How does an antibody grip a surface crowded with lysines? Each one carries a positive charge on a long, flexible side chain that is comfortable in water, and at this site they lie beside a helix that mixes acidic and hydrophobic residues. A binder has to accommodate all of these within one small patch. The target is an archaeal molybdopterin synthase sulfur carrier subunit, and the binder is an antibody Fv.

Target sequence: MNIKIRAFGRYKDLMGKSEIKIKLKKGKTIWDVIDLLTEKYPILEKEKRFIIVSRNHTYASLETKLQDGDVITIFPPIVSGG

Starting design: VH: EVQLVESGGGLVQPGGSLRLSCAASEFFSSHNDMSWVRQAPGKGLEWVSVIDSDGNTYYADSVKGRFTISRDNSKNTLYLQMNSLRAEDTGVYYCARETAISLKYWGQGTLVTVSS VL: DIQMTQSPSSLSASVGDRVTITCQASQDDDDNINWYQQKPGKAPKLLIFDTFNLKTGVPSRFSASGSGTDFTFTISSLQPEDIATYYCHQNGDDSWTFGQGTRLEIK

Co-folded model of the target and the binder:
């Protein structure tokens, strides 16, 4: 499966890229994407439990199964300012 | 930190059976594949079997029909049932935990010797 | 059915040398390639995953690259503790294949 990952907010800065492509085996979930990201970018490890995720422009759970060509977008949690 | 400990190796005659176990120090993630990899004396690594997070099983051609991989999540243990053993099955058997793309965690191995 | 052909089977080099090991896949499936180090009497240890990513804690003298069917693993300046056998590994949907290994010795 070929998956595109887009990073928003400070995750873009931490990764040094706004977009990367990855290949995963069939049957993998969004959780596997997040796990792989924190291996590729160890600075994200402490963010792992707080990352907000969408799949193809829809918020998705970590247990959501991936399909070839999916676009997974990661967002930082909103810091309280109001 | 994941730690994996294999057990159940030993000396067995051709045609015999053994059951290998691999105990994990942490619960198996529902997202991680578990593998058996073996190494004959003085030889390279050979993948043997994998069980994925959905419970699907896959085997190297050399062991199909003779070996069965399974896991028991309540006991946090991976198993390899080895039947109809042959001399060429001799080697160190490693348990490994797969991430999405790699074998990140390895046990220290258990020796299986198939000899008359 | 995918085979990984690793070259050379063994090599001997001096401390400080640049060492290169190659791995060729029998098919181009754009799958990721991993590299493992196995020291004598020890279990294998992951060094590099997804073709070129260093695992945390692995020294920067280790690197890898490649695409398609041709992959390389490099030690930029060989150290005495790098004596080991090195394996490439392809982890795809239908492929869990190791290269046959490269035994690295110090002169």
């Amino acid at each position: 499966m070929n998956i595109k990952i887009r990073a928003f907010g400070r995750y873009k800065d931490l990764m040094g890229k706004s977009e990367i492509k990855i290949k995963l085996k069939k049957g993998k979930t969004i959780w596997d994407v997040i796990d792989l990201l924190t291996e590729k970018y160890p600075i994200l490890e402490k963010e792992k439990r707080f990352i907000i995720v969408s799949r193809n422009h829809t918020y998705a759970s970590l247990e959501t199964k991936l399909q070839d060509g999916d676009v997974i977008t990661i967002f930082p949690p909103i810091v309280s300012g109001g | 930190e994941v730690q994996l400990v294999e057990s159940g190796g030993g000396l067995v005659q051709p045609g015999g059976s053994l059951r290998l176990s691999c105990a994990a120090s942490e619960f198996f993630s529902s997202h991680n594949d578990m593998s058996w990899v073996r190494q004959a004396p003085g030889k390279g690594l050979e993948w043997v079997s994998v069980i994925d997070s959905d419970g699907n099983t896959y085997y190297a051609d050399s062991v199909k029909g003779r070996f069965t991989i399974s896991r028991d999540n309540s006991k946090n243990t991976l198993y390899l049932q080895m039947n109809s053993l042959r001399a060429e099955d001799t080697g160190v058997y490693y348990c490994a935990r797969e991430t999405a793309i790699s074998l990140k965690y390895w046990g220290q191995g258990t020796l299986v010797t198939v000899s008359s | 059915d995918i085979q990984m052909t690793q070259s050379p089977s063994s090599l001997s080099a001096s401390v400080g040398d640049r060492v290169t090991i190659t791995c060729q896949a029998s098919q181009d499936d754009d799958d990721n390639i991993n590299w493992y180090q196995q020291k004598p009497g020890k279990a294998p240890k992951l060094l590099i995953f997804d073709t070129f990513n260093l695992k945390t804690g692995v020294p920067s003298r280790f690197s890898a690259s490649g695409s398609g069917t041709d992959f390389t693993f490099t030690i930029s300046s060989l150290q005495p503790e790098d004596i080991a056998t090195y394996y490439c590994h392809q982890n795809g949907d239908d492929s869990w294949t190791f290269g046959q290994g490269t035994r690295l010795e110090i002169k």

All structures and binding changes here come from computation, and none is confirmed by measurement. H: and L: mark the antibody's heavy and light chains, and residues without a prefix belong to the target. Numbering runs sequentially along each chain and follows no antibody scheme.

In the starting design, H:Asp33 forms salt bridges with the loop residues Lys25 and Lys28, and H:Asp54 with Lys65. Along the helix, H:His31 rests on Trp31, H:Ile101 meets Leu36, and H:Lys104 pairs with Glu39. Each variant is built on and compared with the template, the best design up to that point.

## Variant 1: L:Asp31

Swapping L:Asp31 to Phe in CDR-L1 improves predicted binding. The aspartate forms a salt bridge with Lys23, whereas the phenylalanine lies across Lys23, Leu24 and Lys25, where a target strand runs into a loop. Much of a lysine side chain is hydrocarbon, so a ring can settle against it, and this broader contact probably outweighs an exposed ion pair. The variant becomes the template.

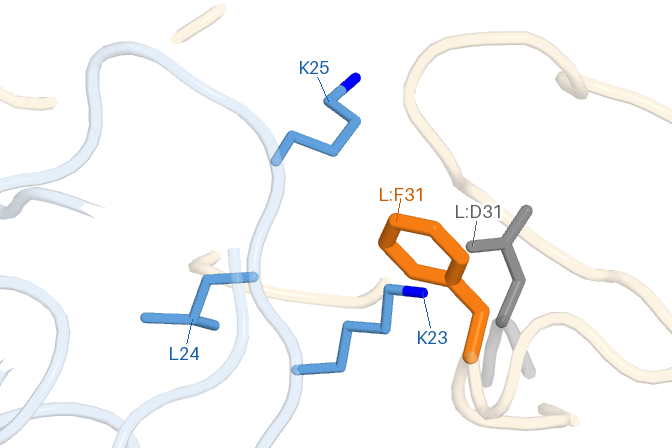
L:Asp31 to Phe beside Lys23, Leu24 and Lys25, with the old side chain in gray, the new one in orange and target residues in blue. Only one of the repeated predictions is pictured each time, with dashes for its possible hydrogen bonds; a bond that most other predictions lack is treated as absent in the text.

## Variant 2: H:Glu98

With H:Glu98 changed to Thr in CDR-H3, the design is predicted to bind more weakly. The glutamate's salt bridge to Lys25 disappears, and the short, neutral threonine finds no lasting partner. L:Trp96 now touches Lys25, but L:Phe31 loses Lys23 and Leu24, and H:Ala100 loses Asp32. The charge pair may help hold the neighboring contacts in place, and the template keeps it.

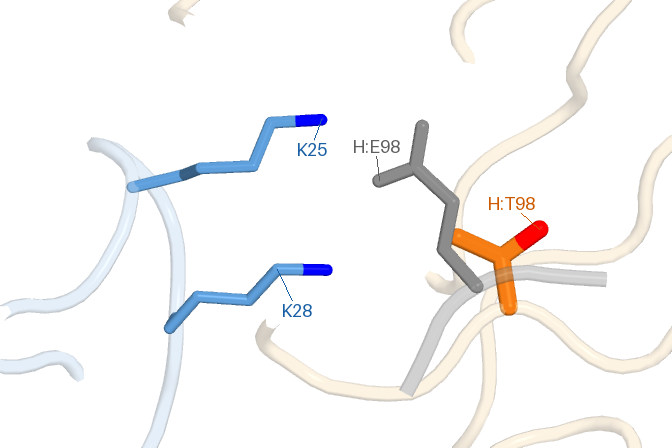
H:Glu98 to Thr, shown with Lys25 and Lys28.

## Variant 3: L:Asp29, L:Phe31 and L:Asp50

This variant combines L:Asp29 to Glu, L:Phe31 to Trp and L:Asp50 to Glu, and it scores far below the template. Before the swaps, L:Asp29 has a backbone hydrogen bond with Lys23, L:Phe31 covers Lys23 through Lys25, and L:Asp50 pairs with Lys40. Afterward, the antibody cannot be placed reliably on the target. Each swap preserves chemical character while adding size, so crowding is plausible, though no single one can be blamed. All three are dropped.

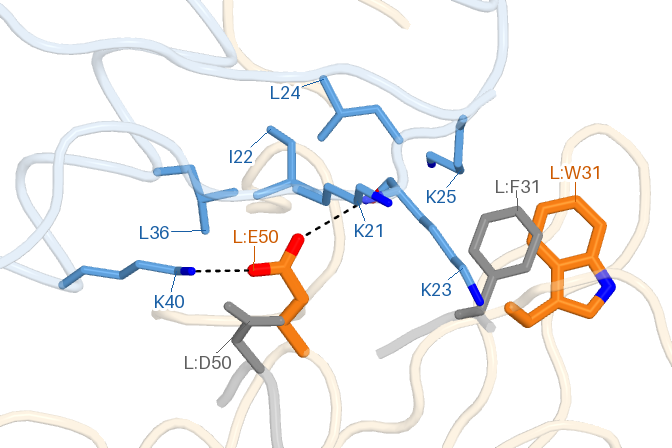
L:Asp50 to Glu and L:Phe31 to Trp, with target residues including Lys23, Leu24, Lys25 and Lys40.

## Variant 4: H:Phe28, H:Thr99 and L:Asn53

Predicted binding is stronger when H:Phe28 to Thr, H:Thr99 to Val and L:Asn53 to Ser are made together. H:28 has no persistent target contact with either side chain, and L:53 hydrogen bonds to Lys40 with both. The visible change is at H:99 in CDR-H3, where threonine only grazes Lys28 and Asp35, while the similarly shaped but nonpolar valine sits against Asp35.

Nearby, Lys28 gains a salt bridge from H:Glu98 and a backbone hydrogen bond with H:Ala100, which gives up Asp32. H:His31 trades its hydrogen bond to Glu63 for one to Asp35. The heavy chain may be better seated, but the credit belongs to the set, and all three swaps enter the template.

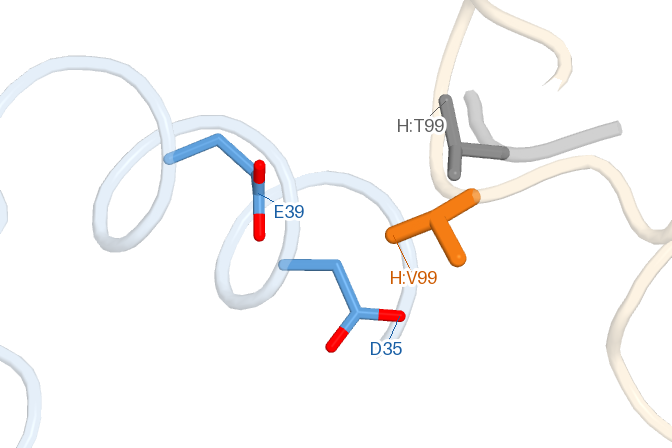
H:Thr99 to Val, shown with Asp35 and Glu39.

## Variant 5: L:Phe49

Changing the framework residue L:Phe49 to Trp reduces predicted binding. Both rings lie against Leu36, Glu39 and Lys40, so the larger one reaches no new partner. H:Val99 picks up Glu39 and L:Asp30 makes a backbone hydrogen bond with Lys23, but H:Ile101 comes off Leu36 and H:Ala100 loses its bond to Lys28. The extra bulk may be nudging CDR-H3 out of position. Phenylalanine stays.

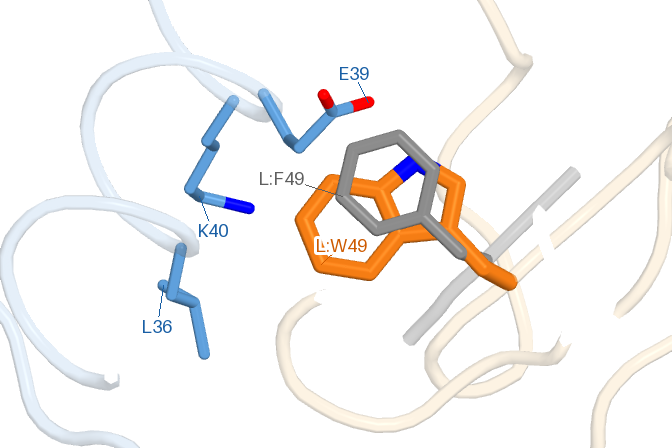
L:Phe49 to Trp next to Leu36, Glu39 and Lys40.

## Variant 6: L:Ser53

L:Ser53 to Thr, in CDR-L2, leaves predicted binding essentially unchanged. Threonine retains the hydroxyl and the hydrogen bond to Lys40, and it also leans on that lysine. L:Asp50 loses its own packing there, while L:Asp30 gains some against Lys23. These small exchanges seem to balance, and the template keeps serine.

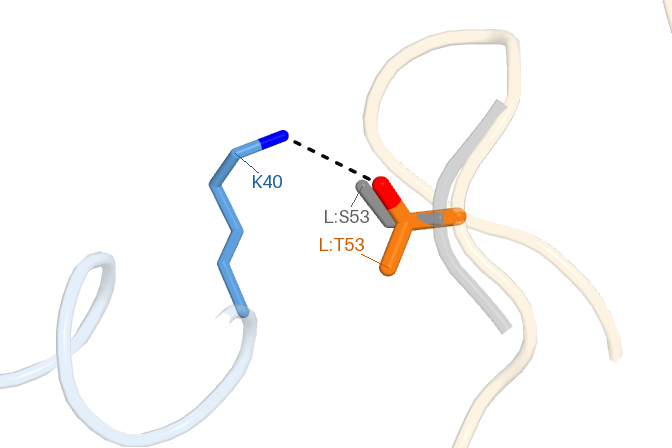
L:Ser53 to Thr beside Lys40.

## Variant 7: H:Thr28, H:Ala100 and L:Asp93

The combination of H:Thr28 to Pro, H:Ala100 to Gln and L:Asp93 to Glu is predicted to bind much more weakly. In the template, H:Thr28 has no regular partner, H:Ala100 fits against Leu36 and shares a backbone hydrogen bond with Lys28, and L:Asp93 bonds to the backbone of Lys26. The variant yields no trustworthy binding arrangement, so its contacts cannot be read. Glutamine may be too large for the alanine's space, but the proline or the longer acid could equally be responsible. None is kept.

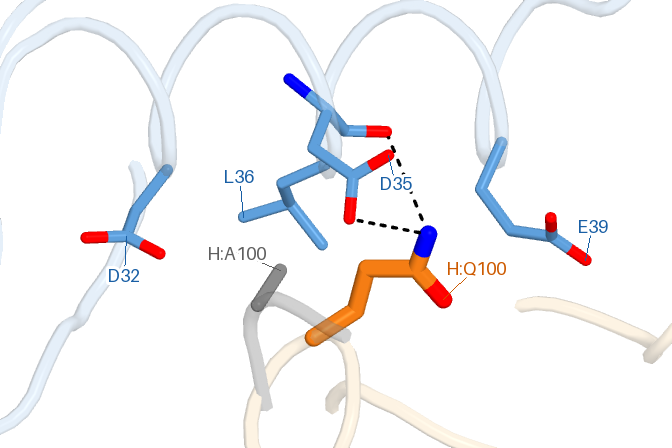
H:Ala100 to Gln, shown with Asp32, Asp35, Leu36 and Glu39.

## Variant 8: L:Asn32

After L:Asn32 to Pro in CDR-L1, the antibody is predicted to bind more tightly. The asparagine has no consistent target contact and the proline merely brushes Lys23, so direct contact explains little. Around it, L:Asp29 gains a backbone hydrogen bond with Lys23, L:Asp30 settles against the same lysine, and H:Val99 reaches Glu39, although L:Asp50 loses some packing with Lys40. Proline restricts the backbone and may hold the loop in a shape that suits the target's strand. This variant is the new template.

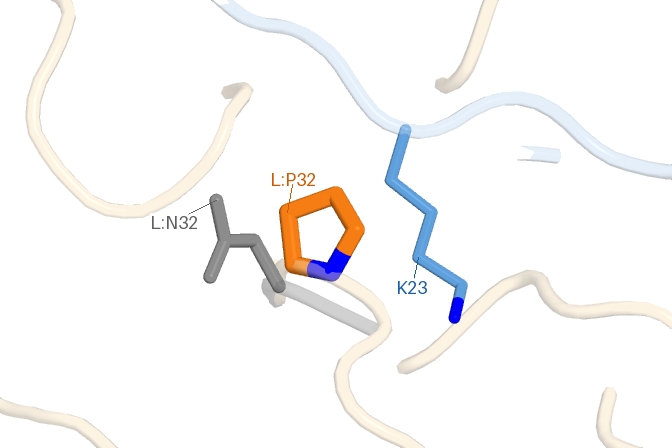
L:Asn32 to Pro near Lys23.

## Variant 9: H:Ser29, H:Met34 and H:Tyr58

Making H:Ser29 to Asp, H:Met34 to Leu and H:Tyr58 to His together gives about the same predicted binding. The aspartate rests against Trp31, which serine only skims, while H:34 and H:58 engage the target neither before nor after. H:Val99 loses its contact with Glu39. The added contact at Trp31 brings no net gain in this combination, and the template stands.

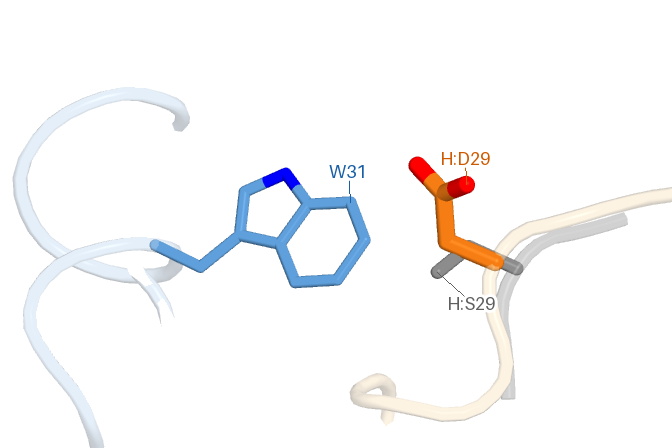
H:Ser29 to Asp beside Trp31.

## Variant 10: H:Met34

On its own, H:Met34 to Leu scores level with the template. Neither side chain contacts the target, and one hydrophobic residue presumably fills in for the other within the antibody. H:Val99 again lets go of Glu39, which suggests that this contact is worth little. Methionine is retained.

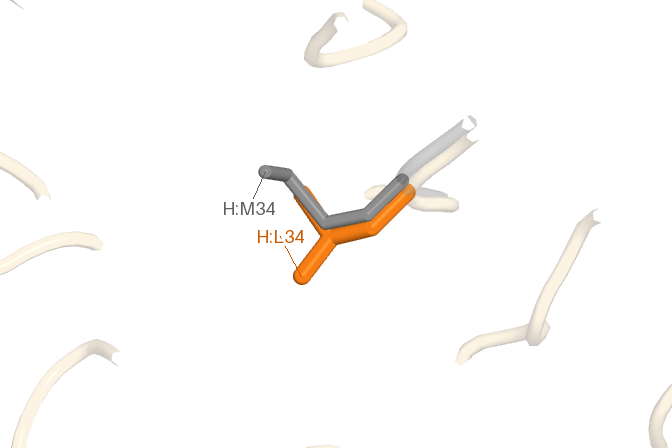
H:Met34 to Leu, with no target residue close enough to be drawn.

## Variant 11: L:Ser53

Predicted binding is weaker with L:Ser53 to Leu. Leucine lies against Lys40 but cannot hydrogen bond to it, and H:Val99 also loses Glu39. Asparagine, serine and threonine all make the Lys40 bond from this position, so the missing polar group is the likely cost. Serine stays in the template.

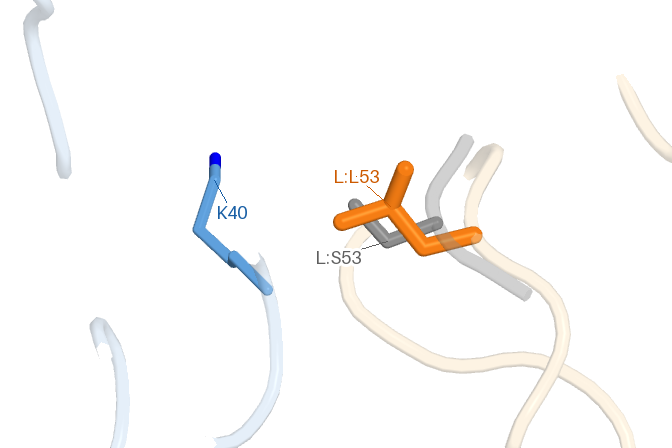
L:Ser53 to Leu beside Lys40.

## Variant 12: L:Phe49

Swapping L:Phe49 to Leu makes no clear difference to predicted binding. Leucine keeps the contact with Glu39 but gives up Leu36 and Lys40. L:Asp50 closes in on Lys40, perhaps compensating, while H:Val99 slips off Glu39. Together with the tryptophan result, this suggests that the position tolerates a smaller hydrophobic residue better than a larger one. The template is unchanged.

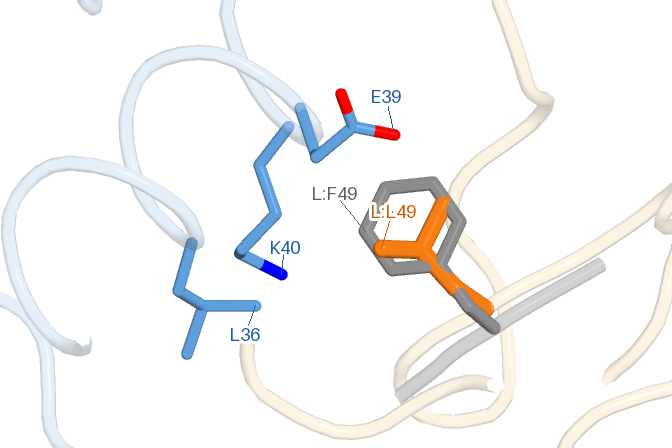
L:Phe49 to Leu, shown with Leu36, Glu39 and Lys40.

## Variant 13: L:Asp50

L:Asp50 to Asn, in CDR-L2, sharply reduces predicted binding. The salt bridge to Lys40 gives way to a glancing contact with Ile22, and L:Ser53 loses its hydrogen bond to Lys40 as well. Asparagine is nearly the same size as aspartate, which points to charge as the missing ingredient. The acid may also hold the lysine where serine can reach it. The swap is discarded.

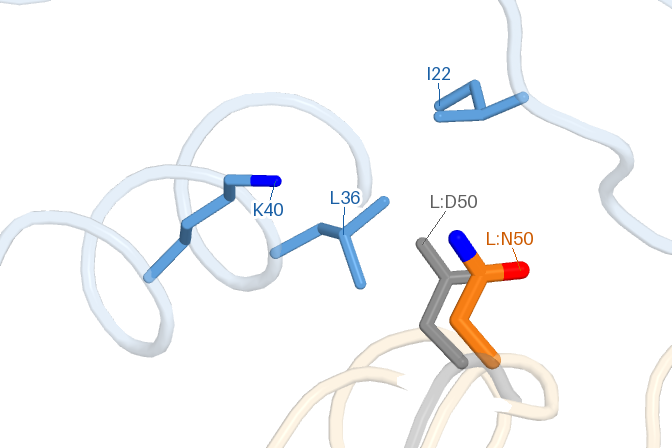
L:Asp50 to Asn among Ile22, Leu36 and Lys40.

## Variant 14: L:Asp50

With L:Asp50 to Phe, the variant scores well below the template. The ring finds hydrophobic partners in Ile22 and Leu36, but the Lys40 salt bridge is gone. H:Ile101 also loses Leu36, and H:Ala100 its bond to Lys28. The same exchange helps at L:31, yet here the ring seems to compete with CDR-H3 while depriving Lys40 of its countercharge. Aspartate remains.

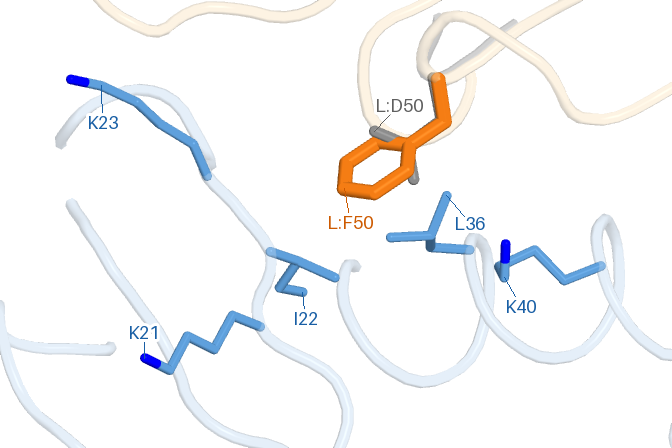
L:Asp50 to Phe, with target residues including Ile22, Leu36 and Lys40.

## Variant 15: H:Ser29, H:Ile101 and L:Asp50

Combining H:Ser29 to Tyr, H:Ile101 to Asn and L:Asp50 to Arg makes predicted binding far weaker. H:29 trades a faint contact with Trp31 for one with Lys48. H:101 leaves Leu36 and only grazes Lys23 through Lys25. The arginine lies against Leu36, with no salt bridge to Lys40. L:Phe49 also loses Leu36 and Lys40, and H:Ala100 its bond to Lys28. Reversing a charge near lysine and making a hydrophobic contact polar are both plausible causes, but they cannot be separated here. None of the swaps is carried forward.

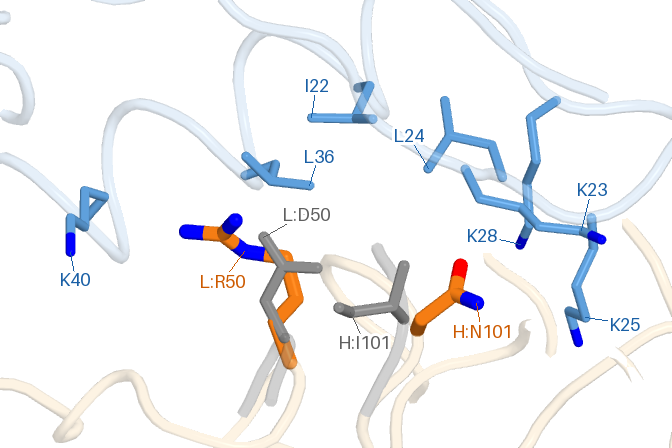
L:Asp50 to Arg and H:Ile101 to Asn, with target residues including Lys23, Lys25, Leu36 and Lys40.

## What this target wants

The best design is variant 8, which carries H:Phe28 to Thr, H:Thr99 to Val, L:Asp31 to Phe, L:Asn32 to Pro and L:Asn53 to Ser. It is predicted to bind far more tightly than the starting design, and its interface is modelled with confidence.

Final design: VH: EVQLVESGGGLVQPGGSLRLSCAASEFTSSHNDMSWVRQAPGKGLEWVSVIDSDGNTYYADSVKGRFTISRDNSKNTLYLQMNSLRAEDTGVYYCAREVAISLKYWGQGTLVTVSS VL: DIQMTQSPSSLSASVGDRVTITCQASQDDDFPINWYQQKPGKAPKLLIFDTFSLKTGVPSRFSASGSGTDFTFTISSLQPEDIATYYCHQNGDDSWTFGQGTRLEIK

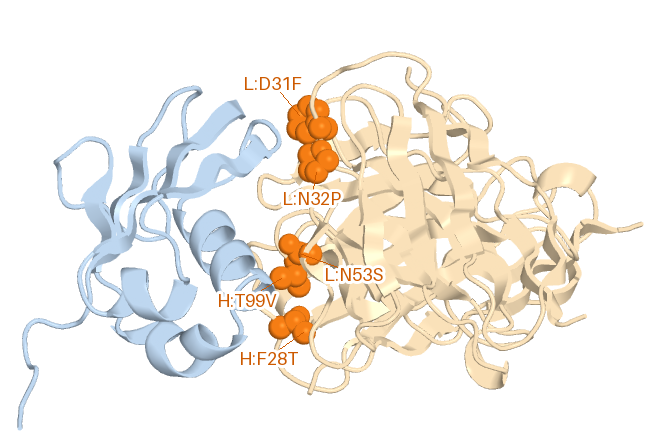
The whole final complex, with the target in pale blue, the binder in pale orange and the side chains that differ from the start as orange spheres.

The predictions favor treating the lysines individually. Lys40 calls for aspartate at L:50, supported by a small hydrogen-bonding residue such as serine or threonine at L:53. Lys25 and Lys28 pair with H:Glu98 and H:Asp33. The stretch from Lys23 to Lys25 suits a phenylalanine at L:31, with proline beside it at L:32 and L:Asp30 now supplying the salt bridge to Lys23.

Along the helix, the favored design uses modest nonpolar side chains: H:Val99, H:Ala100, H:Ile101, and phenylalanine or leucine at L:49. H:His31 at Trp31, H:Lys104 at Glu39, H:Asp54 at Lys65, L:Asn91 at Lys25 and L:Asp93 at Lys26 complete the interface, though none is tested alone.

Above all, the predictions argue against removing the charge at L:50. They also disfavor threonine at H:98, leucine at L:53 and tryptophan at L:49, and they counsel caution about enlarging several contact residues at once.